# Designing a minibinder against Nocardioides YbaB

The target was the DNA-binding protein YbaB from Nocardioides, possibly a single domain of it. Its binding site was mostly helical, with aromatic and aliphatic side chains among polar and charged ones.

Target sequence: MPEPLAPATPMEQEWERTEVEVESPNGRVRVTLRGDHALTLWVDPTWYATVPVDALESELARTARLAYVERTRAYYRTWSRLAGREMRPATVPASPEQAEYLDRLQDVHAEGSADGGRVVLTMVGLSQFAVTIDPAVLRELDAPAFASVAARAALDCLAAHNRGWQELHAEVYLRNRPARAMSW

Starting binder, 64 residues in three helices: SMIPVEEVMDELGPRLSYSNKSFRYIEKAINLIKKKAKEKNGIITPEEKKELKKEIDEIFDEAY

Predicted structure:
């Protein structure tokens, strides 16, 4: 069934212009993420020219984690403003389905890749990130070209993560209760 | 026995990922809860809470 598109709501509009920016711990990587699809990445070209691949992998994974934390904070600030009260991530489950949901969310796996699989970002749950880079990439791409490839892998991973999260939500909250008639 | 409607707000948690589409459905849920709070002067029965949570689930079902 086709579903007509409604106009963007005030919260959607606010989120679309919400931008987070983080810098890696060593200052050599910067990420800007706006909305769902606008990600830019900067890697210091001087550092990139001599960095061992494993150090680049580690710094990028740490940067991805920091960006996700800042995105989460921005999400809850926006939600709090809309709700008119402070909203925070749940620390104590409020229901059995929320307990199952939060527990299983820690195991949602997502992977994004670019450059034919030579740059891969993986994410498990909300806080575990890993980056895998074929060392040939560092020989073949300069820092701006690499940053573009890594940004595509990151966006691909975020999309996969969002899909896995949405599937889990539906499984726990929607499909596990078809006969909950409906407790009217 | 009466329940503060705000309990339903606290129970929403991060039910969907942090995407623009998710915000549409979270916003609908928040507005429904606020409407119920005004209608019921801030408190509901356990049966009304169950119905409200079902309505919220129906909102999120539209996301899929």
């Amino acid at each position: 069934m086709p579903e007509p598109l409604a106009p963007a709501t005030p919260m959607e509009q606010e989120w679309e212009r919400t931008e987070v920016e983080v810098e890696s711990p060593n200052g050599r990587v910067r990420v800007t993420l706006r909305g769902d699809h606008a990600l830019t990445l900067w890697v210091d070209p001087t550092w990139y020219a001599t960095v061992p691949v494993d150090a680049l992998e580690s710094e990028l994974a740490r940067t991805a984690r920091l960006a996700y934390v800042e995105r989460t904070r921005a999400y809850y600030r926006t939600w709090s403003r809309l709700a008119g009260r402070e909203m925070r991530p749940a620390t104590v489950p409020a229901s059995p389905e929320q307990a199952e949901y939060l527990d299983r969310l820690q195991d949602v796996h997502a992977e994004g890749s670019a450059d034919g699989g030579r740059v891969v970002l993986t994410m498990v749950g909300l806080s575990q990130f890993a980056v895998t880079i074929d060392p040939a990439v560092l020989r073949e791409l300069d820092a701006p070209a690499f940053a573009s490839v890594a940004a595509r892998a990151a966006l691909d991973c975020l999309a996969a993560h969002n899909r896995g999260w949405q599937e889990l939500h539906a499984e726990v909250y929607l499909r596990n209760r078809p006969a909950r008639a409906m407790s009217w | 026995s009466m329940i503060p409607v705000e309990e339903v707000m606290d129970e929403l948690g991060p039910r969907l990922s942090y995407s623009n589409k998710s915000f549409r459905y979270i916003e609908k849920a928040i507005n429904l809860i606020k409407k119920k709070a005004k209608e019921k002067n801030g408190i509901i029965t356990p049966e009304e809470k169950k119905e409200l949570k079902k309505e919220i689930d129906e909102i999120f079902d539209e996301a899929y």

All structures and outcomes here were computed, not measured in an assay. Each design was made from and compared with the current lead, initially the starting binder.

## 1. I30V

I30V was predicted to strengthen binding and became the current lead. In binder helix 2, valine kept isoleucine's contacts with target L82 and A83 but no longer reached W79. Binder S22 gained a hydrogen bond to target Y75, so the smaller side chain may have let its surroundings settle better.

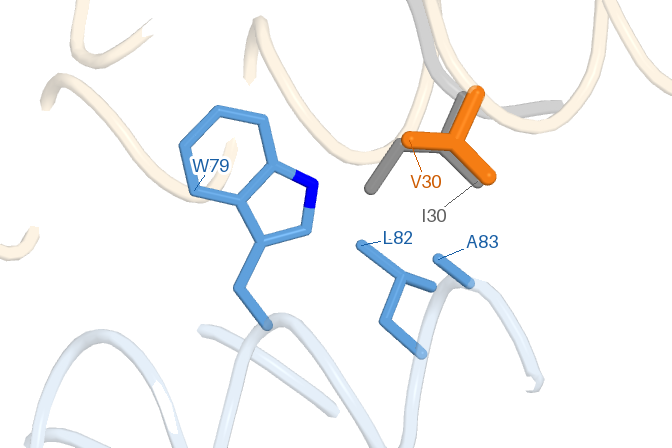
I30V beside target W79, L82 and A83, with the old side chain gray, the new one orange and target residues blue. Here and below, any dashes link polar atoms that lie close in one sampled model; the text counts only contacts that most of the models share.

## 2. E27L+K34R

E27L+K34R was predicted to weaken binding greatly. In helix 2, leucine could not replace glutamate's hydrogen bond to target T9, and it lost contact with M11. Arginine kept lysine's bond to the target L82 backbone but left A83, and the binder shifted. The missing hydrogen bond was a plausible cause, though neither mutation was tested alone.

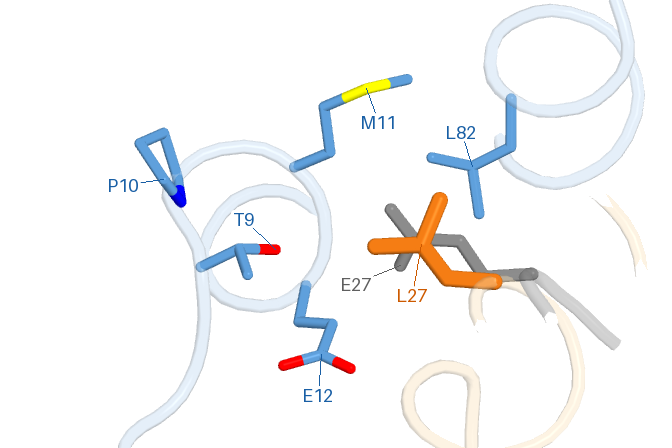
E27L with target T9, M11, E12 and L82.

## 3. Y18I+E27N+V30A

Predicted binding fell sharply with Y18I+E27N+V30A. Binder loop residue Y18 had lain against target Y68, T72, Y75, Y76 and W165, while binder E27 bonded to target T9 and binder V30 met target L82 and A83. The variant could not be placed reliably, so its contacts were unknown. Shrinking three interface side chains probably removed too much.

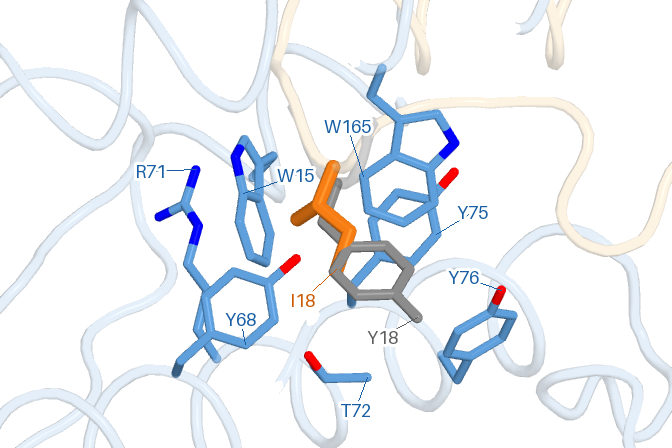
Y18I among target Y68, T72, Y75, Y76 and W165.

## 4. K21F+K53L

K21F+K53L was predicted to strengthen binding greatly, and both mutations joined I30V in the current lead. Neither lysine had made much contact. In a shifted pose, binder loop residue F21 lay against target W165 and H169, its backbone bonding to target Y75, while L53 in binder helix 3 met target W184. Hydrophobic side chains likely suited these rings better, though their separate shares were unknown.

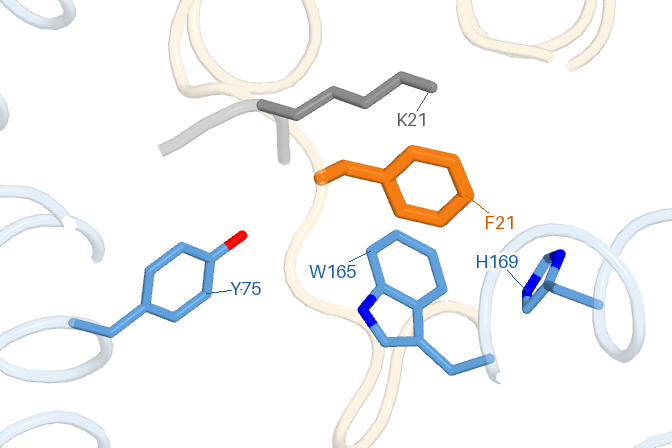
K21F with target Y75, W165 and H169, the old binder laid onto the new pose.

## 5. E6K+F23V

Much weaker binding was predicted for E6K+F23V. The charge reversal in helix 1 removed a salt bridge to target R85. In helix 2, valine retained target M11, W15 and Y75 and added E12, but lost phenylalanine's reach to T78 and W79. Either the charge mismatch or the missing ring could have been responsible.

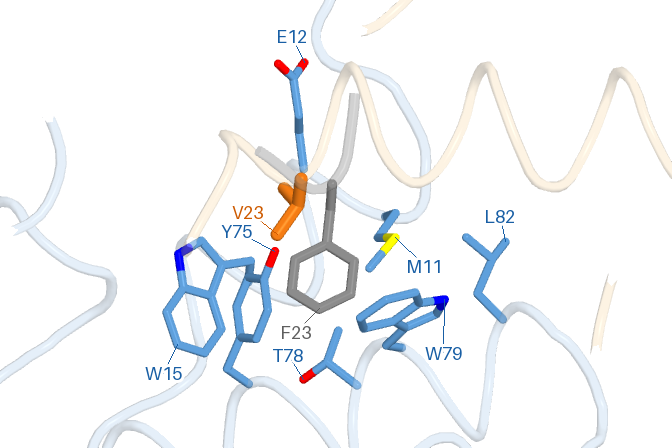
F23V among target M11, W15, Y75, T78 and W79.

## 6. S22A

S22A was predicted to weaken binding. Serine and alanine at this loop position both only grazed target E12, so direct contacts did not explain the result. Binder S19 and N20 each lost a contact, hinting that the hydroxyl helped shape the loop.

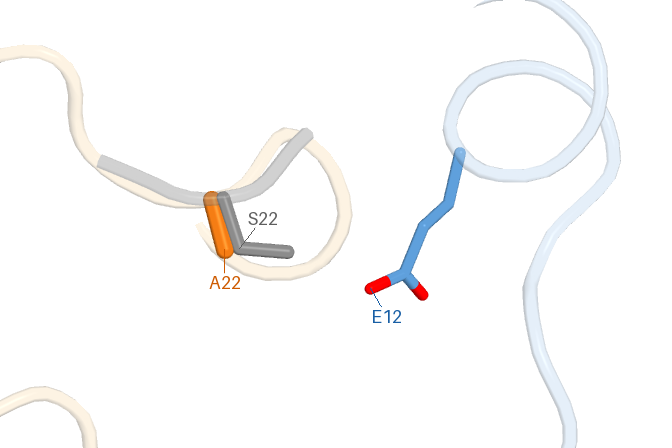
S22A near target E12.

## 7. G13Q+S19A

G13Q+S19A left predicted binding essentially unchanged and was not kept. Where glycine had offered little, glutamine in helix 1 reached target M87 and R88, bonding to the latter's backbone. Alanine in the loop stayed against target W165 but lost serine's hydrogen bond to Y101. The effects may have cancelled, or both been small.

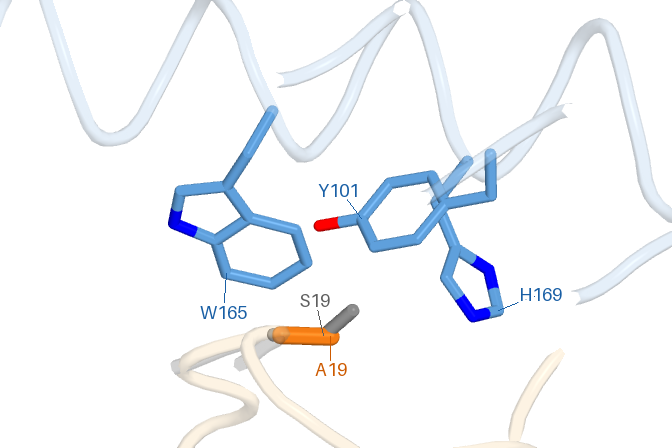
S19A with target Y101, W165 and H169.

## 8. R24M+D61G

R24M+D61G brought a large predicted loss of binding. Methionine in helix 2 still touched target E12, but lacked arginine's salt bridge to it and hydrogen bond to the target A6 backbone. Glycine in helix 3 gave up salt bridges to target R177 and R180. Lost charge pairing was a likely cause, and glycine may also have loosened its helix.

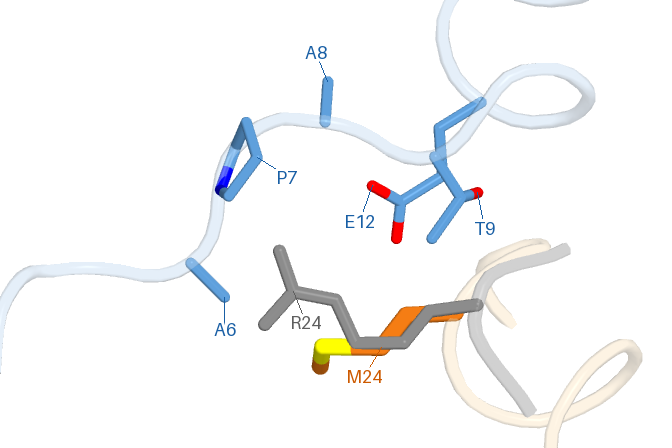
R24M beside target A6, P7 and E12.

## 9. F23G+E27K+L53A

F23G+E27K+L53A was predicted to weaken binding severely. It removed the ring lying against target W15, Y75 and W79, the glutamate bonded to target T9 and M11, and the leucine meeting target W184. No dependable arrangement emerged, so the damage could not be traced to any one contact.

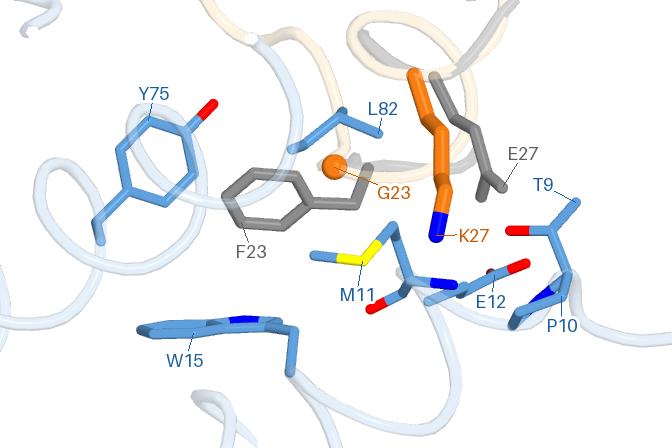
F23G and E27K with target T9, M11, W15 and Y75, the variant laid onto the earlier design's pose.

## 10. E6D+P14L+S19H

With E6D+P14L+S19H, predicted binding became much weaker. In helix 1, aspartate preserved the salt bridge to target R85, and leucine preserved proline's contacts with target A90 and Q98. Histidine stayed against target W165 but lost the bond to Y101, a loss tolerated in design 7. Its bulk may instead have disturbed binder N20, which lost a hydrogen bond to target Y68 and packing against R71.

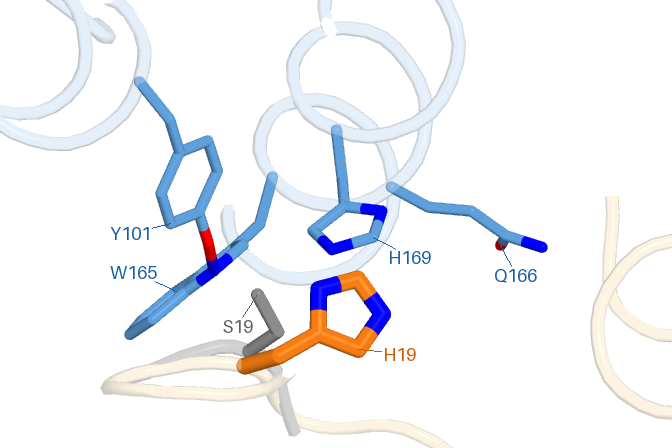
S19H with target Y101, W165, Q166 and H169.

## 11. L12F+N20A

A steep drop in binding was predicted for L12F+N20A. Phenylalanine in helix 1 met target W79 as leucine had. In the loop, alanine gave up asparagine's hydrogen bonds to target Y68, R71 and N162, instead touching N162 and bonding through its backbone to Q166. That polar network seemed the likelier cause, though L12F could not be excluded.

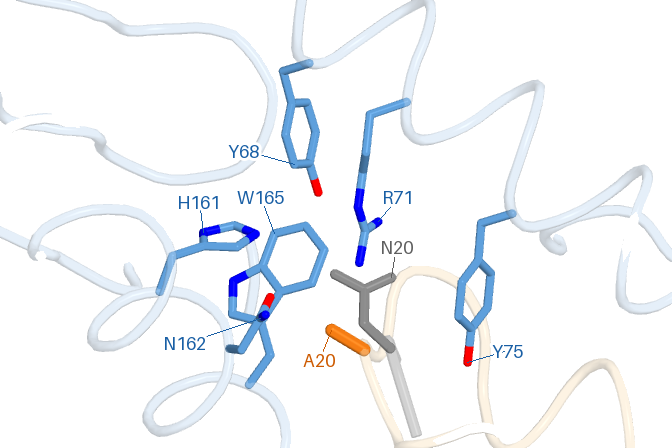
N20A among target Y68, R71, N162 and W165.

## 12. L16T+I26Q

L16T+I26Q was predicted to weaken binding substantially. Both original side chains, in helices 1 and 2, had rested against target W79. Threonine scarcely reached it, while glutamine kept the contact and added a hydrogen bond to target Y75. The tryptophan probably favored hydrophobic neighbors.

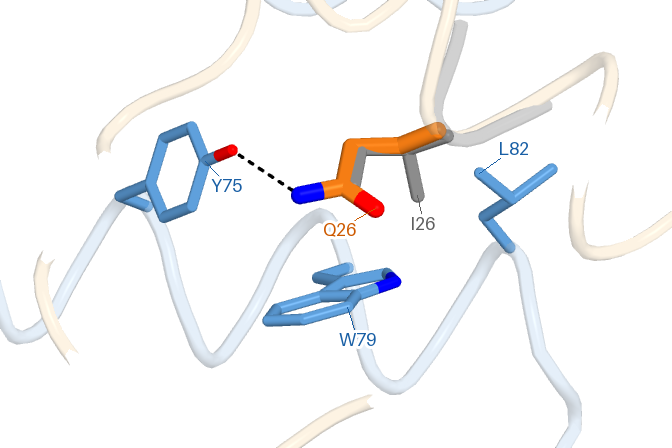
I26Q beside target Y75, W79 and L82.

## 13. Y64P

Y64P made no appreciable difference to predicted binding and was not carried forward. The binder's terminal tyrosine had contacted target Q166, H169, A170 and L174, whereas proline only brushed Q166. These contacts apparently contributed little overall.

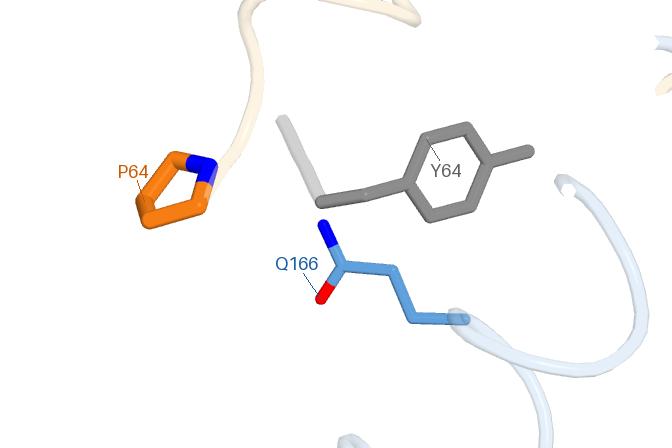
Y64P near target Q166, the old binder laid onto the new pose.

## 14. M9L+E11L+S19A

M9L+E11L+S19A was predicted to strengthen binding, and all three entered the current lead. In helix 1, binder L9 kept target R85 but lost A83, while binder L11 lay against target W184, which glutamate had hardly reached. Binder A19 exchanged contacts with target Y101 and W165 for a backbone bond to Q166. Better hydrophobic cover of W184 was a plausible explanation, but no design isolated it.

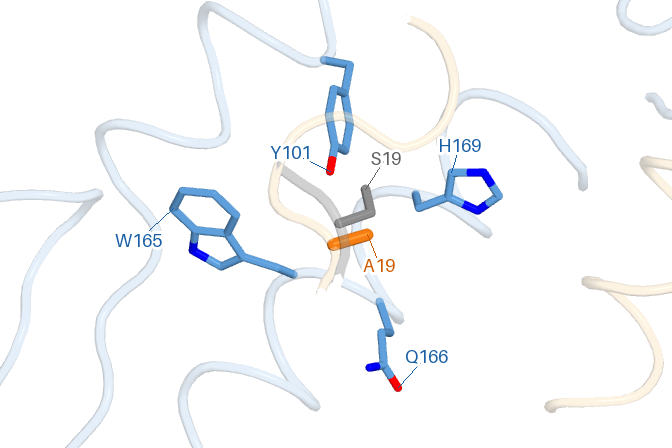
S19A with target Y101, W165, Q166 and H169.

## 15. N20E+I26K+D61Q

Predicted binding was far weaker for N20E+I26K+D61Q. Glutamate in the loop formed a salt bridge with target R71 but lost the bonds to Y68, N162 and Q166. Lysine in helix 2 bonded to target Y75 while bringing a charge near W79, and glutamine in helix 3 gained packing against target L174 and R177. The new contacts apparently could not make up for the lost asparagine network or hydrophobic isoleucine.

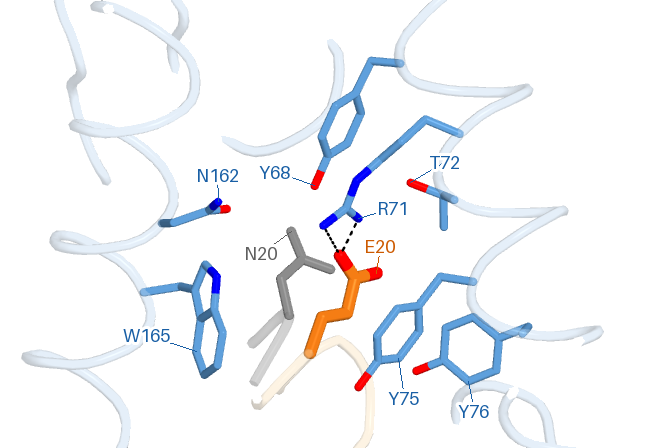
N20E among target Y68, R71, Y75 and N162.

## 16. L16V+R24K+E27P

L16V+R24K+E27P was predicted to weaken binding greatly. The binder shifted, and valine in helix 1 lost leucine's packing against target W79 and H169. In helix 2, lysine kept arginine's charge but lost the salt bridge to target E12 and the bonds to the A6 and P7 backbone. Proline touched target T9 and M11 without glutamate's hydrogen bonds, and may have distorted the helix.

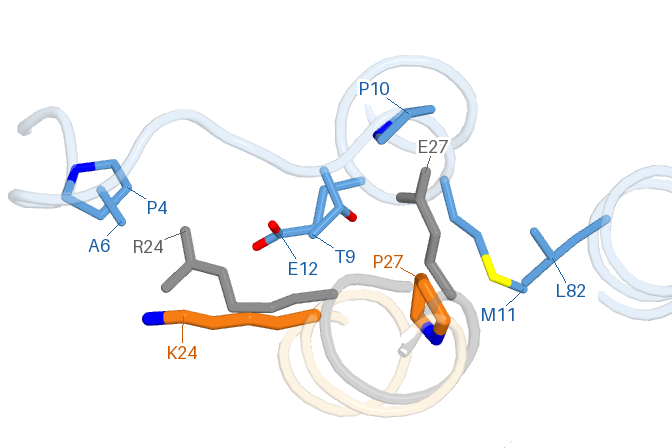
E27P and R24K with target A6, T9, M11, E12 and L82.

## What the predictions favored

The best design was design 14, carrying M9L+E11L+S19A+K21F+I30V+K53L, and it was predicted to bind far more strongly than the start.

Final sequence: SMIPVEEVLDLLGPRLSYANFSFRYIEKAVNLIKKKAKEKNGIITPEEKKELLKEIDEIFDEAY

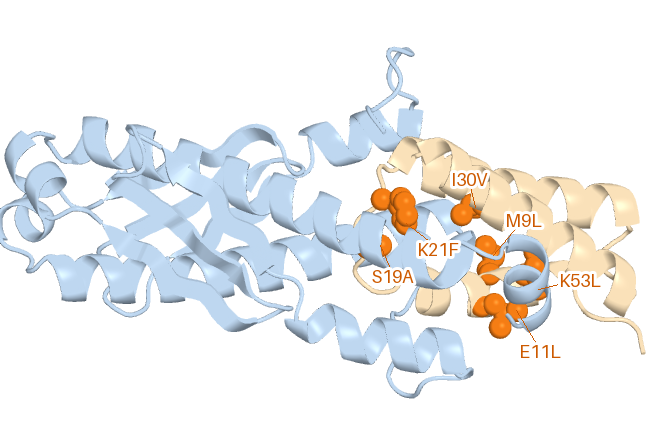
The final complex, with the target pale blue, the binder pale orange and side chains that differ from the start as orange spheres.

The predictions favored hydrophobic side chains against the target's rings: binder F21 by target H169, binder L11 and L53 on target W184, binder L16 and I26 on target W79, and aromatic binder Y18 and F23 by target Y76 and Y75, respectively. At binder position 30, valine was preferred to isoleucine.

They also favored specific polar partners: binder N20 with target Y68, R71 and N162, binder R24 with target E12 and the A6 and P7 backbone, and binder E27 with target T9 and M11. Serine outperformed alanine at binder position 22, while position 64 tolerated proline.

Most of these preferences were inferred from combined mutations. Within that limit, the predictions argued against shrinking binder L16, Y18 or F23, placing polar side chains at 16 or 26, and replacing N20, R24 or E27, even when the substitute kept the charge or offered a new salt bridge.